# Substitutions in a minibinder against a Rubinisphaera protein

The target is a carboxypeptidase regulatory-like domain-containing protein from Rubinisphaera.

Target sequence: MACLATLLIAGCGSGDSGPDRYSVSGTVSRDGQPMSAGTIEFHSTTNVAGNAMAQIVDGKFSISSDMGPTAGSYQVRISSVTPQIAPSDPNEAMEAANEPPPKEEIAARFNSETELTAEVGPDKDNSFDFQVESSP

Starting binder sequence: DFSGLSASERRIIVKFFKEFMQSQKEKIQRMLEESNGKDPKERRKLKYLYFYLQKQFEDFMEEVFSQ

In silico complex, binder last:
């Protein structure tokens, strides 16, 4: 898309230093099988700038260090609700979000009431393997 | 198209784009935190926009480093 290159307008993003970010990667299984599609969120209420999300594809996820979380402790939320087609432009993403989503299929203890955690840091490989279960 | 740029020019553009994308990511995450427990349709739009930006960043980096 040539339009992205024309949007490289000087913004308030020329600041130099921020906390280091780390890549994260790993696997998600659902009911003992690779989770075919979903969303994983690394969420902190005390370091919101470090929060990160990725799509789960064929039981795997990865986030590069450039977009990844900062060092810290995160709650991990895993959801079955994700775009059916990876967004290719913002209008497509907004249209997909307008449609009623399918019902959340992952049990609350891995989603809205998550018990999953992850520790991200410089001296770790930041690789995580999660086992989740469908809602009863 | 980045094929006509020197290595130093590519590093400058990459640095600028990284900072822009990180700023946008942080903005979206703050909006999601501020809207916690509210307006699930708008929150869903923000999450989808986040994945769009993440895809654009990945495509940009792949194109730049394929040179």
């Amino acid at each position: 898309m040539a339009c992205l290159a024309t949007l490289l307008i000087a913004g308030c993003g020329s600041g130099d230093s921020g906390p280091d970010r780390y890549s994260v990667s790993g696997t998600v299984s659902r009911d003992g099988q690779p989770m075919s599609a979903g969303t994983i969120e690394f969420h902190s209420t005390t370091n919101v700038a470090g929060n990160a999300m990725a799509q789960i594809v064929d039981g795997k996820f990865s986030i590069s260090s450039d977009m990844g979380p900062t060092a810290g402790s995160y709650q991990v939320r895993i959801s079955s609700v994700t775009p059916q087609i990876a967004p290719s432009d913002p209008n497509e993403a907004m249209e997909a979000a307008n449609e009623p989503p399918p019902k959340e299929e992952i049990a609350a203890r891995f989603n809205s009431e998550t018990e999953l955690t992850a520790e991200v840091g410089p001296d770790k490989d930041n690789s995580f393997d999660f086992q989740v279960e469908s809602s009863p | 198209d980045f094929s006509g740029l020197s290595a130093s020019e590519r590093r400058i553009i990459v640095k600028f784009f990284k900072e822009f994308m990180q700023s946008q990511k942080e903005k979206i995450q703050r909006m999601l935190e501020e809207s916690n427990g509210k307006d699930p349709k708008e929150r869903r739009k923000l999450k989808y926009l986040y994945f769009y930006l993440q895809k654009q960043f990945e495509d940009f980096m792949e194109e730049v480093f394929s040179q």

Every structure and every statement about binding here comes from computation, not measurement.

## Variant 1: E26D, E33K, R44Q

In the starting binder, Glu26 forms a salt bridge with target Arg21, Glu33 hydrogen-bonds to target His43, and Arg44 bonds to the backbone of target Ala97. With the three substitutions, predicted affinity falls, and the start remains the parent sequence.

Asp26 keeps the bridge and Gln44 finds other backbone partners, but Lys33 loses the histidine bond. That loss may contribute, though it is not tested alone.

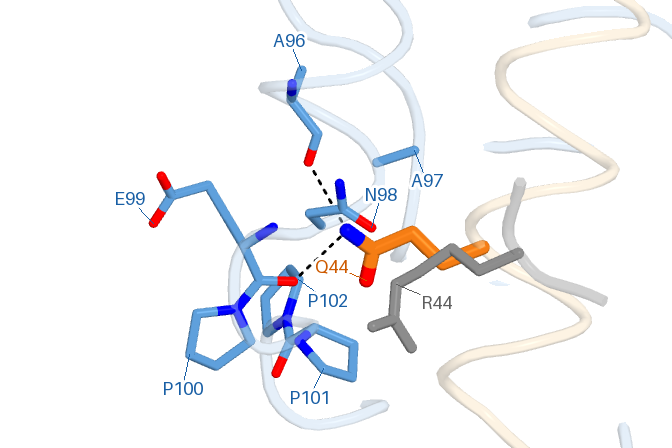
R44Q beside target Ala96, Ala97, Glu99 and Pro101, with the old side chain gray, the new one orange and target residues blue. Each close-up shows one of several predicted models, with close polar atoms joined by dashes; the text follows the consensus of the predictions, so the two can differ.

## Variant 2: K15I, Q22H

Binder Lys15 pairs with target Asp16, and Gln22 bonds to the backbone of target Asp66. Predicted affinity is essentially unchanged, and neither substitution is kept.

Ile15 gives up the salt bridge, while His22 retains the backbone bond and adds a hydrogen bond to target Arg21. The loss and gain may cancel.

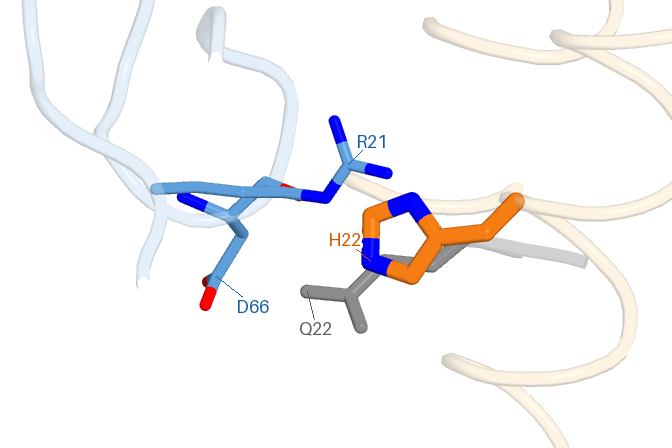
Q22H with target Arg21 and Asp66.

## Variant 3: K18I, Y50D

Binder Lys18 bridges to target Asp66, while Tyr50 lies against target Met53 and bonds to its backbone. By the model, this variant is less likely to bind, so it is dropped.

The binder shifts, and both polar interactions disappear. Isoleucine has no charge to offer, and aspartate is probably too short to stand in for tyrosine.

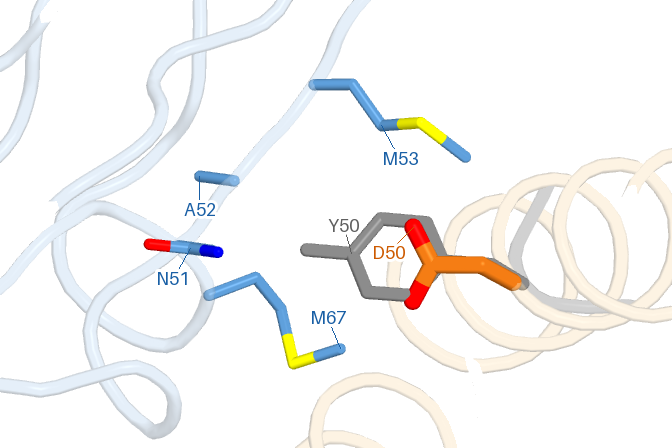
Y50D near target Met53 and Met67.

## Variant 4: K47N, F57K

Binder Lys47 forms a salt bridge with target Glu41, and Phe57 rests against target Asp66 and Met67. The predicted effect is strongly negative, and the parent sequence stays.

The model cannot place this binder reliably, so there are no contacts to interpret. Removing either the charge pair or the aromatic packing could be responsible.

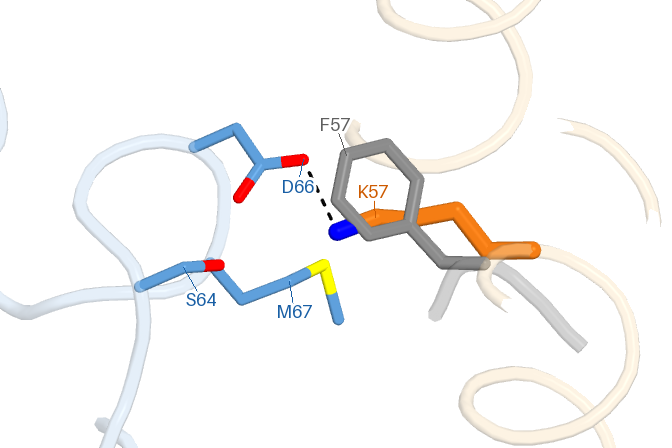
F57K with target Ser64, Asp66 and Met67.

## Variant 5: E33F, L49T

Binder Glu33 bonds to target His43, whereas Leu49 only grazes target Pro90 and Ala93. The variant is expected to be a weaker binder and is set aside.

Phe33 lies against target His43 and Asn51, and Thr49 makes no lasting contact. The ring's packing may not repay the lost hydrogen bond.

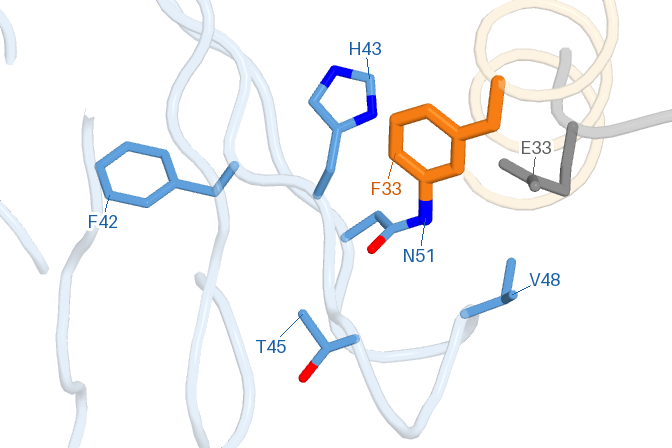
E33F beside target His43, Val48 and Asn51.

## Variant 6: L32V, E33S, F51Y

Binder Leu32 sits at the edge of target Met53, Glu33 engages target His43, and Phe51 nestles among target Thr39, Met53, Ala54, Gln55 and Pro83. Predicted affinity falls sharply, and nothing is carried forward.

No dependable binding arrangement emerges. The added hydroxyl of Tyr51 may fit poorly, or Ser33 may be too short to reach its partner.

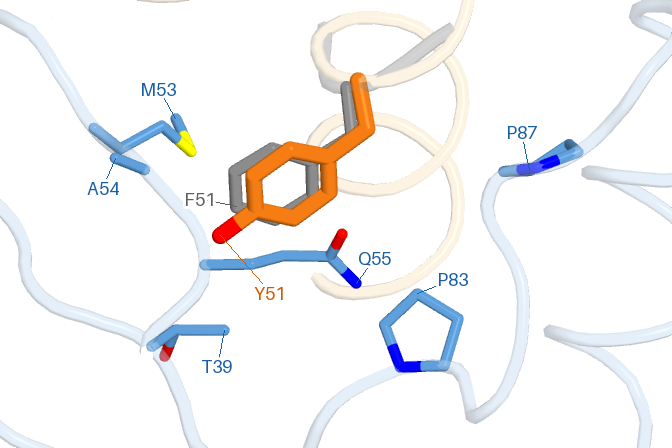
F51Y among target Thr39, Met53, Ala54, Gln55 and Pro83.

## Variant 7: K15R, E33M

Binder Lys15 pairs with target Asp16, and Glu33 contacts target His43 and Val48. The model rates the variant less likely to bind than the parent sequence, which is retained.

Arg15 has no stable partner despite keeping the charge. Met33 touches target Thr45 and Val48 without the histidine bond, so lost polar contacts are a plausible cause.

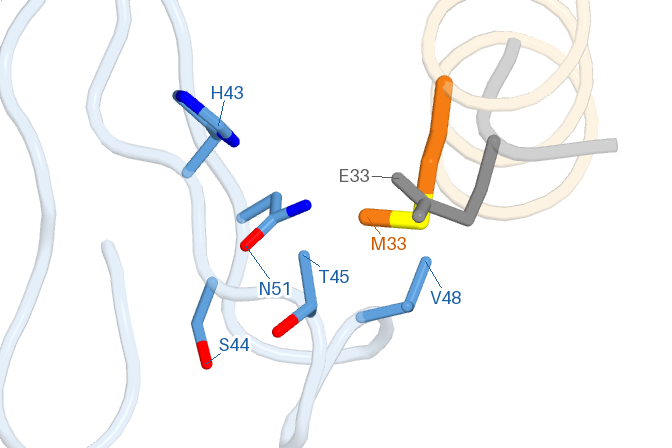
E33M near target His43, Thr45 and Val48.

## Variant 8: K25L, Y50M, Q56L

Binder Lys25 bonds to the target backbone at Ala49 and Asn51, Tyr50 does so at Met53, and Gln56 brushes target Ser88. The predicted effect is large and negative, and the variant is discarded.

The modelled complex is too uncertain to read. Neither Leu25 nor Met50 can donate a side-chain hydrogen bond, which may leave the binder poorly anchored.

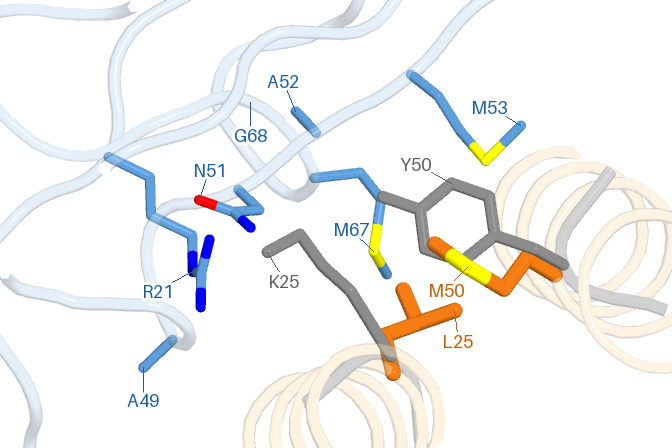
K25L and Y50M with target Ala49, Asn51, Met53 and Met67.

## Variant 9: K47G, Q54K

Binder Lys47 contacts target Glu41 and Met53, and Gln54 bonds to that methionine's backbone. This variant is expected to be a much weaker binder, leaving the parent sequence in place.

The model finds no trustworthy placement. Glycine removes the charged side chain and tends to destabilize helices, although Lys54 could also contribute.

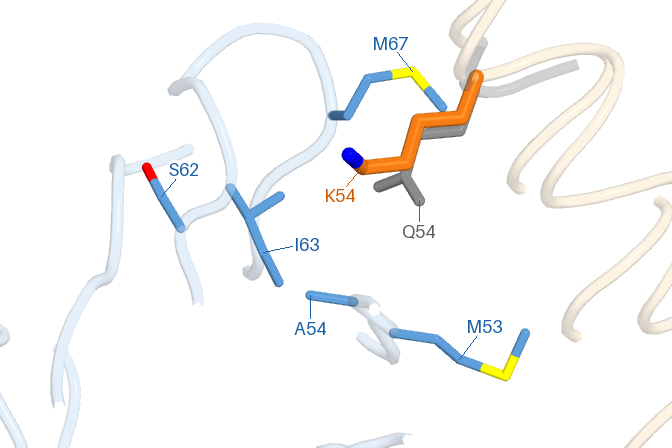
Q54K near target Met53, Ala54 and Met67.

## Variant 10: K18R, R44L

Binder Lys18 pairs with target Asp66, while Arg44 bonds to the backbone of target Ala97 and touches target Pro101. Predicted affinity rises, and this variant becomes the parent sequence.

Arg18 keeps the salt bridge, and Leu44 settles against target Val81, Thr82 and Pro83. The binder shifts, with Gln22 gaining a hydrogen bond to target Arg21 as Glu26 loses its bridge there. Leucine plausibly suits this largely nonpolar loop surface, but the two substitutions cannot be credited separately.

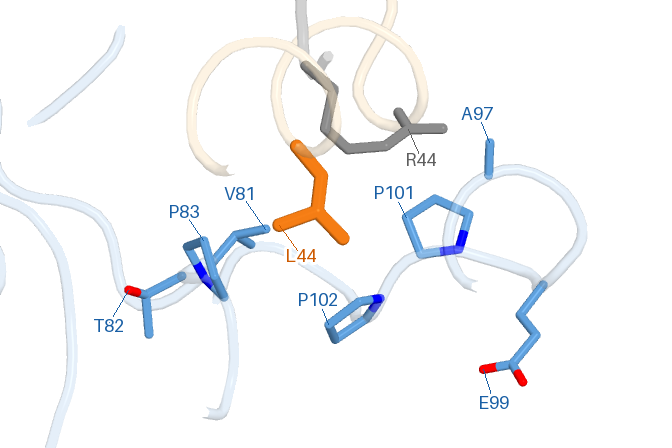
R44L with target Val81, Thr82, Pro83, Ala97 and Pro101.

## Variant 11: E33Y, K47W

Binder Glu33 now engages target Arg77 as well as His43. Binder Lys47 hydrogen-bonds to target Thr39, Ser79 and the Val81 backbone. By the model, the variant is far less likely to bind, and it is not kept.

Its position on the target is unresolved. Tryptophan probably cannot reproduce lysine's bonding network in the same space, and tyrosine lacks glutamate's charge.

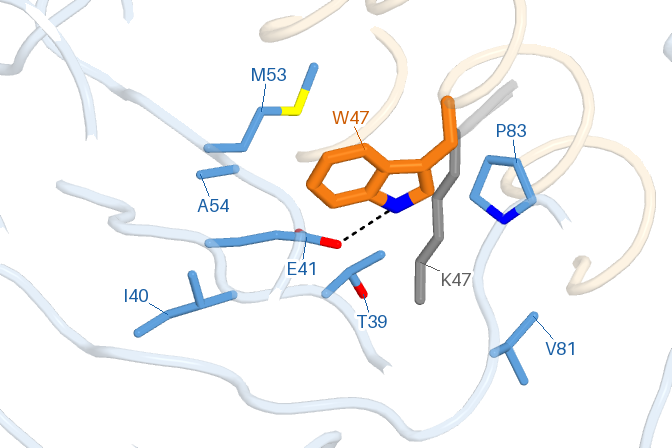
K47W among target Thr39, Glu41, Met53, Val81 and Pro83.

## Variant 12: R11F, L44Q, Q54V

Binder Arg11 has no persistent target partner, Leu44 covers target Val81 through Pro83, and Gln54 now leans on target Met67. The predicted effect is negative, so the parent sequence stands.

Neither Phe11 nor Val54 holds a contact, and Gln44 only skims target Pro101 and Pro102. Lost packing at binder positions 44 and 54 is a likely explanation.

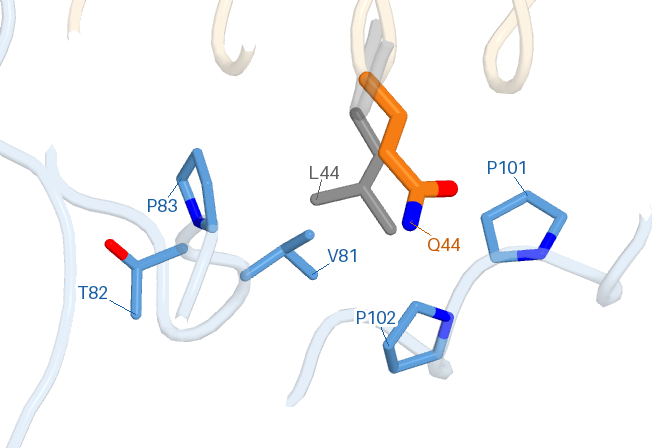
L44Q near target Val81, Thr82, Pro83, Pro101 and Pro102.

## Variant 13: Q22H, Q29F

Binder Gln22 bonds to target Arg21 and the Asp66 backbone, and Gln29 touches target Asn51. The variant is expected to be a stronger binder, and both substitutions enter the parent sequence.

His22 preserves the existing bonds, while Phe29 spreads across target Glu41, His43, Asn51, Ala52 and Met53. Broader coverage of these strands seems the likelier source of the gain, though Q29F is never tested alone.

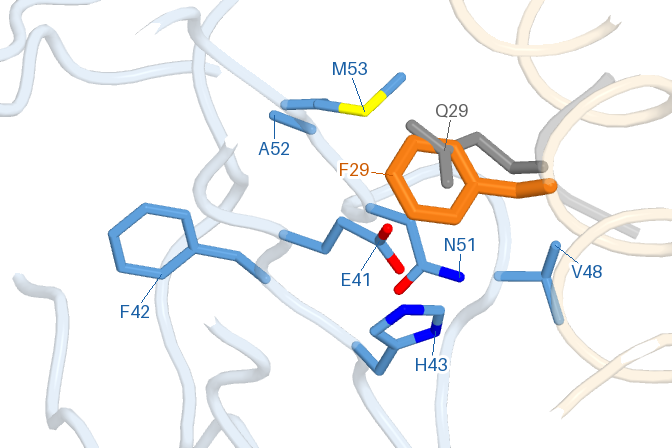
Q29F with target Glu41, His43, Asn51, Ala52 and Met53.

## Variant 14: R30K, Y50Q, F51G

Binder Arg30 makes no regular contact. Tyr50 and Phe51 both meet target Met53, with the tyrosine also reaching target Met67 and the phenylalanine target Pro83. Predicted affinity falls, and the substitutions are dropped.

Lys30 stays unengaged, Gln50 touches the target's Met53 without the backbone bond, and Gly51 makes almost no contact. Stripping away both rings probably leaves this surface poorly covered.

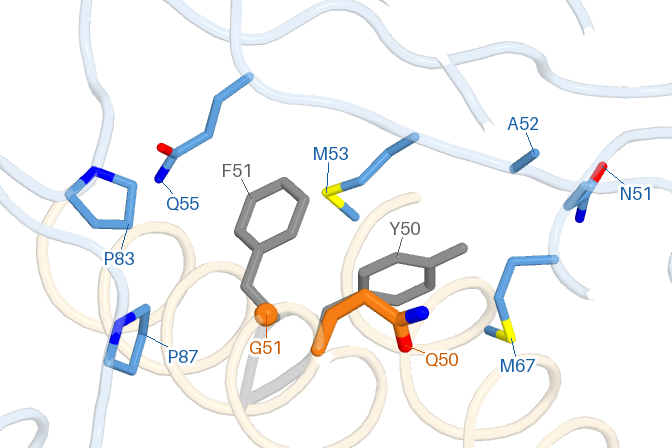
F51G and Y50Q near target Met53, Gln55, Met67 and Pro83.

## Variant 15: N36D, M61K

Asn36, in the binder's loop, bonds to target Arg77 and the Ser112 backbone, while binder Met61 scarcely reaches target Asp66. The predicted effect is about neutral, and the parent sequence is unchanged.

Asp36 forms a salt bridge with target Arg77, and Lys61 with target Asp66. These gains may be offset by the lost serine contact and the cost of taking water away from charged groups.

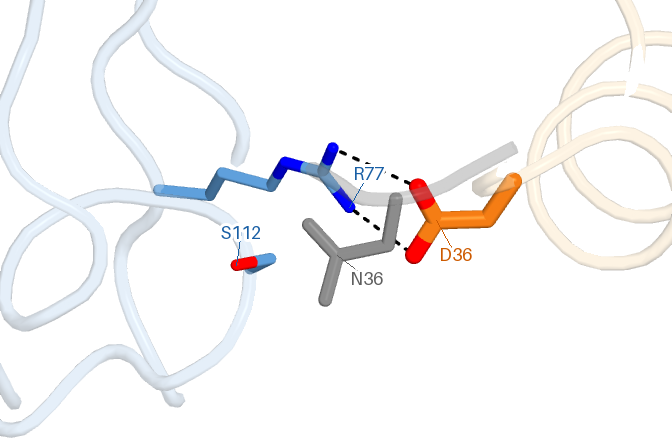
N36D beside target Arg77 and Ser112.

## Variant 16: F17A, E26R, Y48A

Binder Phe17 has no sustained target contact, Glu26 touches target Val48, and Tyr48 lies across target Pro83, Pro87 and Ala93. The model finds this variant more likely to bind, and all three substitutions are kept.

Ala17 remains unengaged, Arg26 only grazes target Val48, and Ala48 retains target Pro83. These local contacts do not explain the gain. A subtle resettling might, since binder Glu33 regains its bridge to target Arg77, Leu44 reaches target Pro102, and Phe57 meets target Met67.

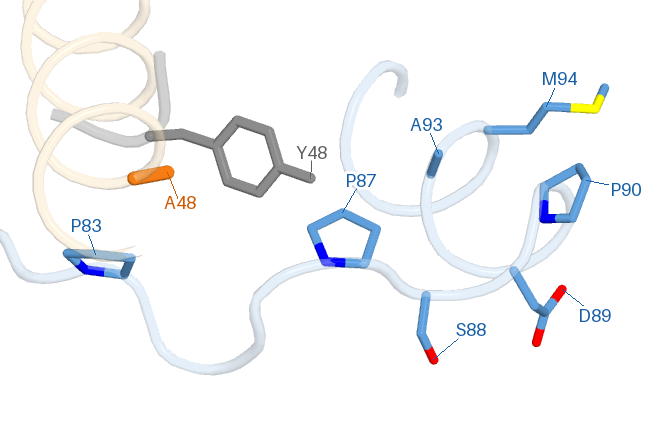
Y48A with target Pro83, Pro87 and Ala93.

## The resulting design

Variant 16 is the best overall, with predicted affinity far above the start. It carries F17A, K18R, Q22H, E26R, Q29F, R44L and Y48A.

Final binder sequence: DFSGLSASERRIIVKFAREFMHSQKRKIFRMLEESNGKDPKERLKLKALYFYLQKQFEDFMEEVFSQ

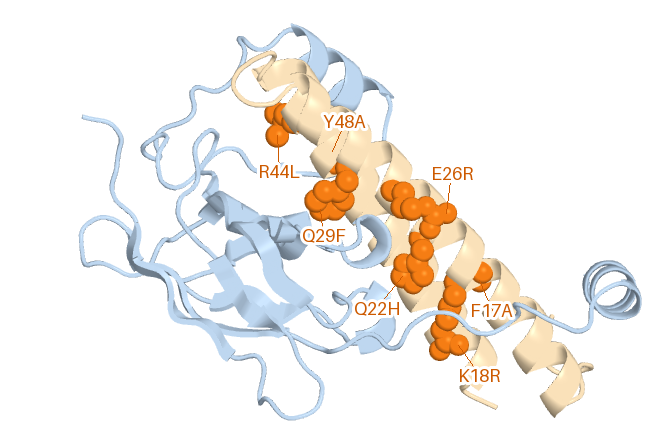
The whole final complex, with the target pale blue, the binder pale orange and side chains that differ from the start as orange spheres.

## What this target wants from a binder

The predictions favor aromatic and nonpolar packing combined with specific polar contacts. Because substitutions always come in groups, each position's preference is an inference.

For packing, they favor binder Phe29, Tyr50 and Phe51 around target Met53, with the tyrosine also bonding to its backbone. Leucine at binder position 44 suits the target's Val81 to Pro83 loop, while alanine suffices at binder position 48. Binder Met21, Gln54 and Phe57 cover target Met67.

For polar contacts, they favor binder Lys47, which links target Thr39, Glu41, Ser79 and Val81, and binder Glu33, which joins target His43 and Arg77. The best design also presents positive side chains at positions 18 and 43 to target Asp66 and Glu41, respectively. Its His22, Lys25 and Asn36 all hydrogen-bond to the target backbone.

The predictions argue against replacing binder Lys47, Glu33, Tyr50, Phe51 or Gln54, or placing glutamine at position 44. Every variant that does so loses predicted affinity, and the loss is always large when Lys47 is involved. Added salt bridges do not guarantee a predicted gain, especially when they displace existing contacts.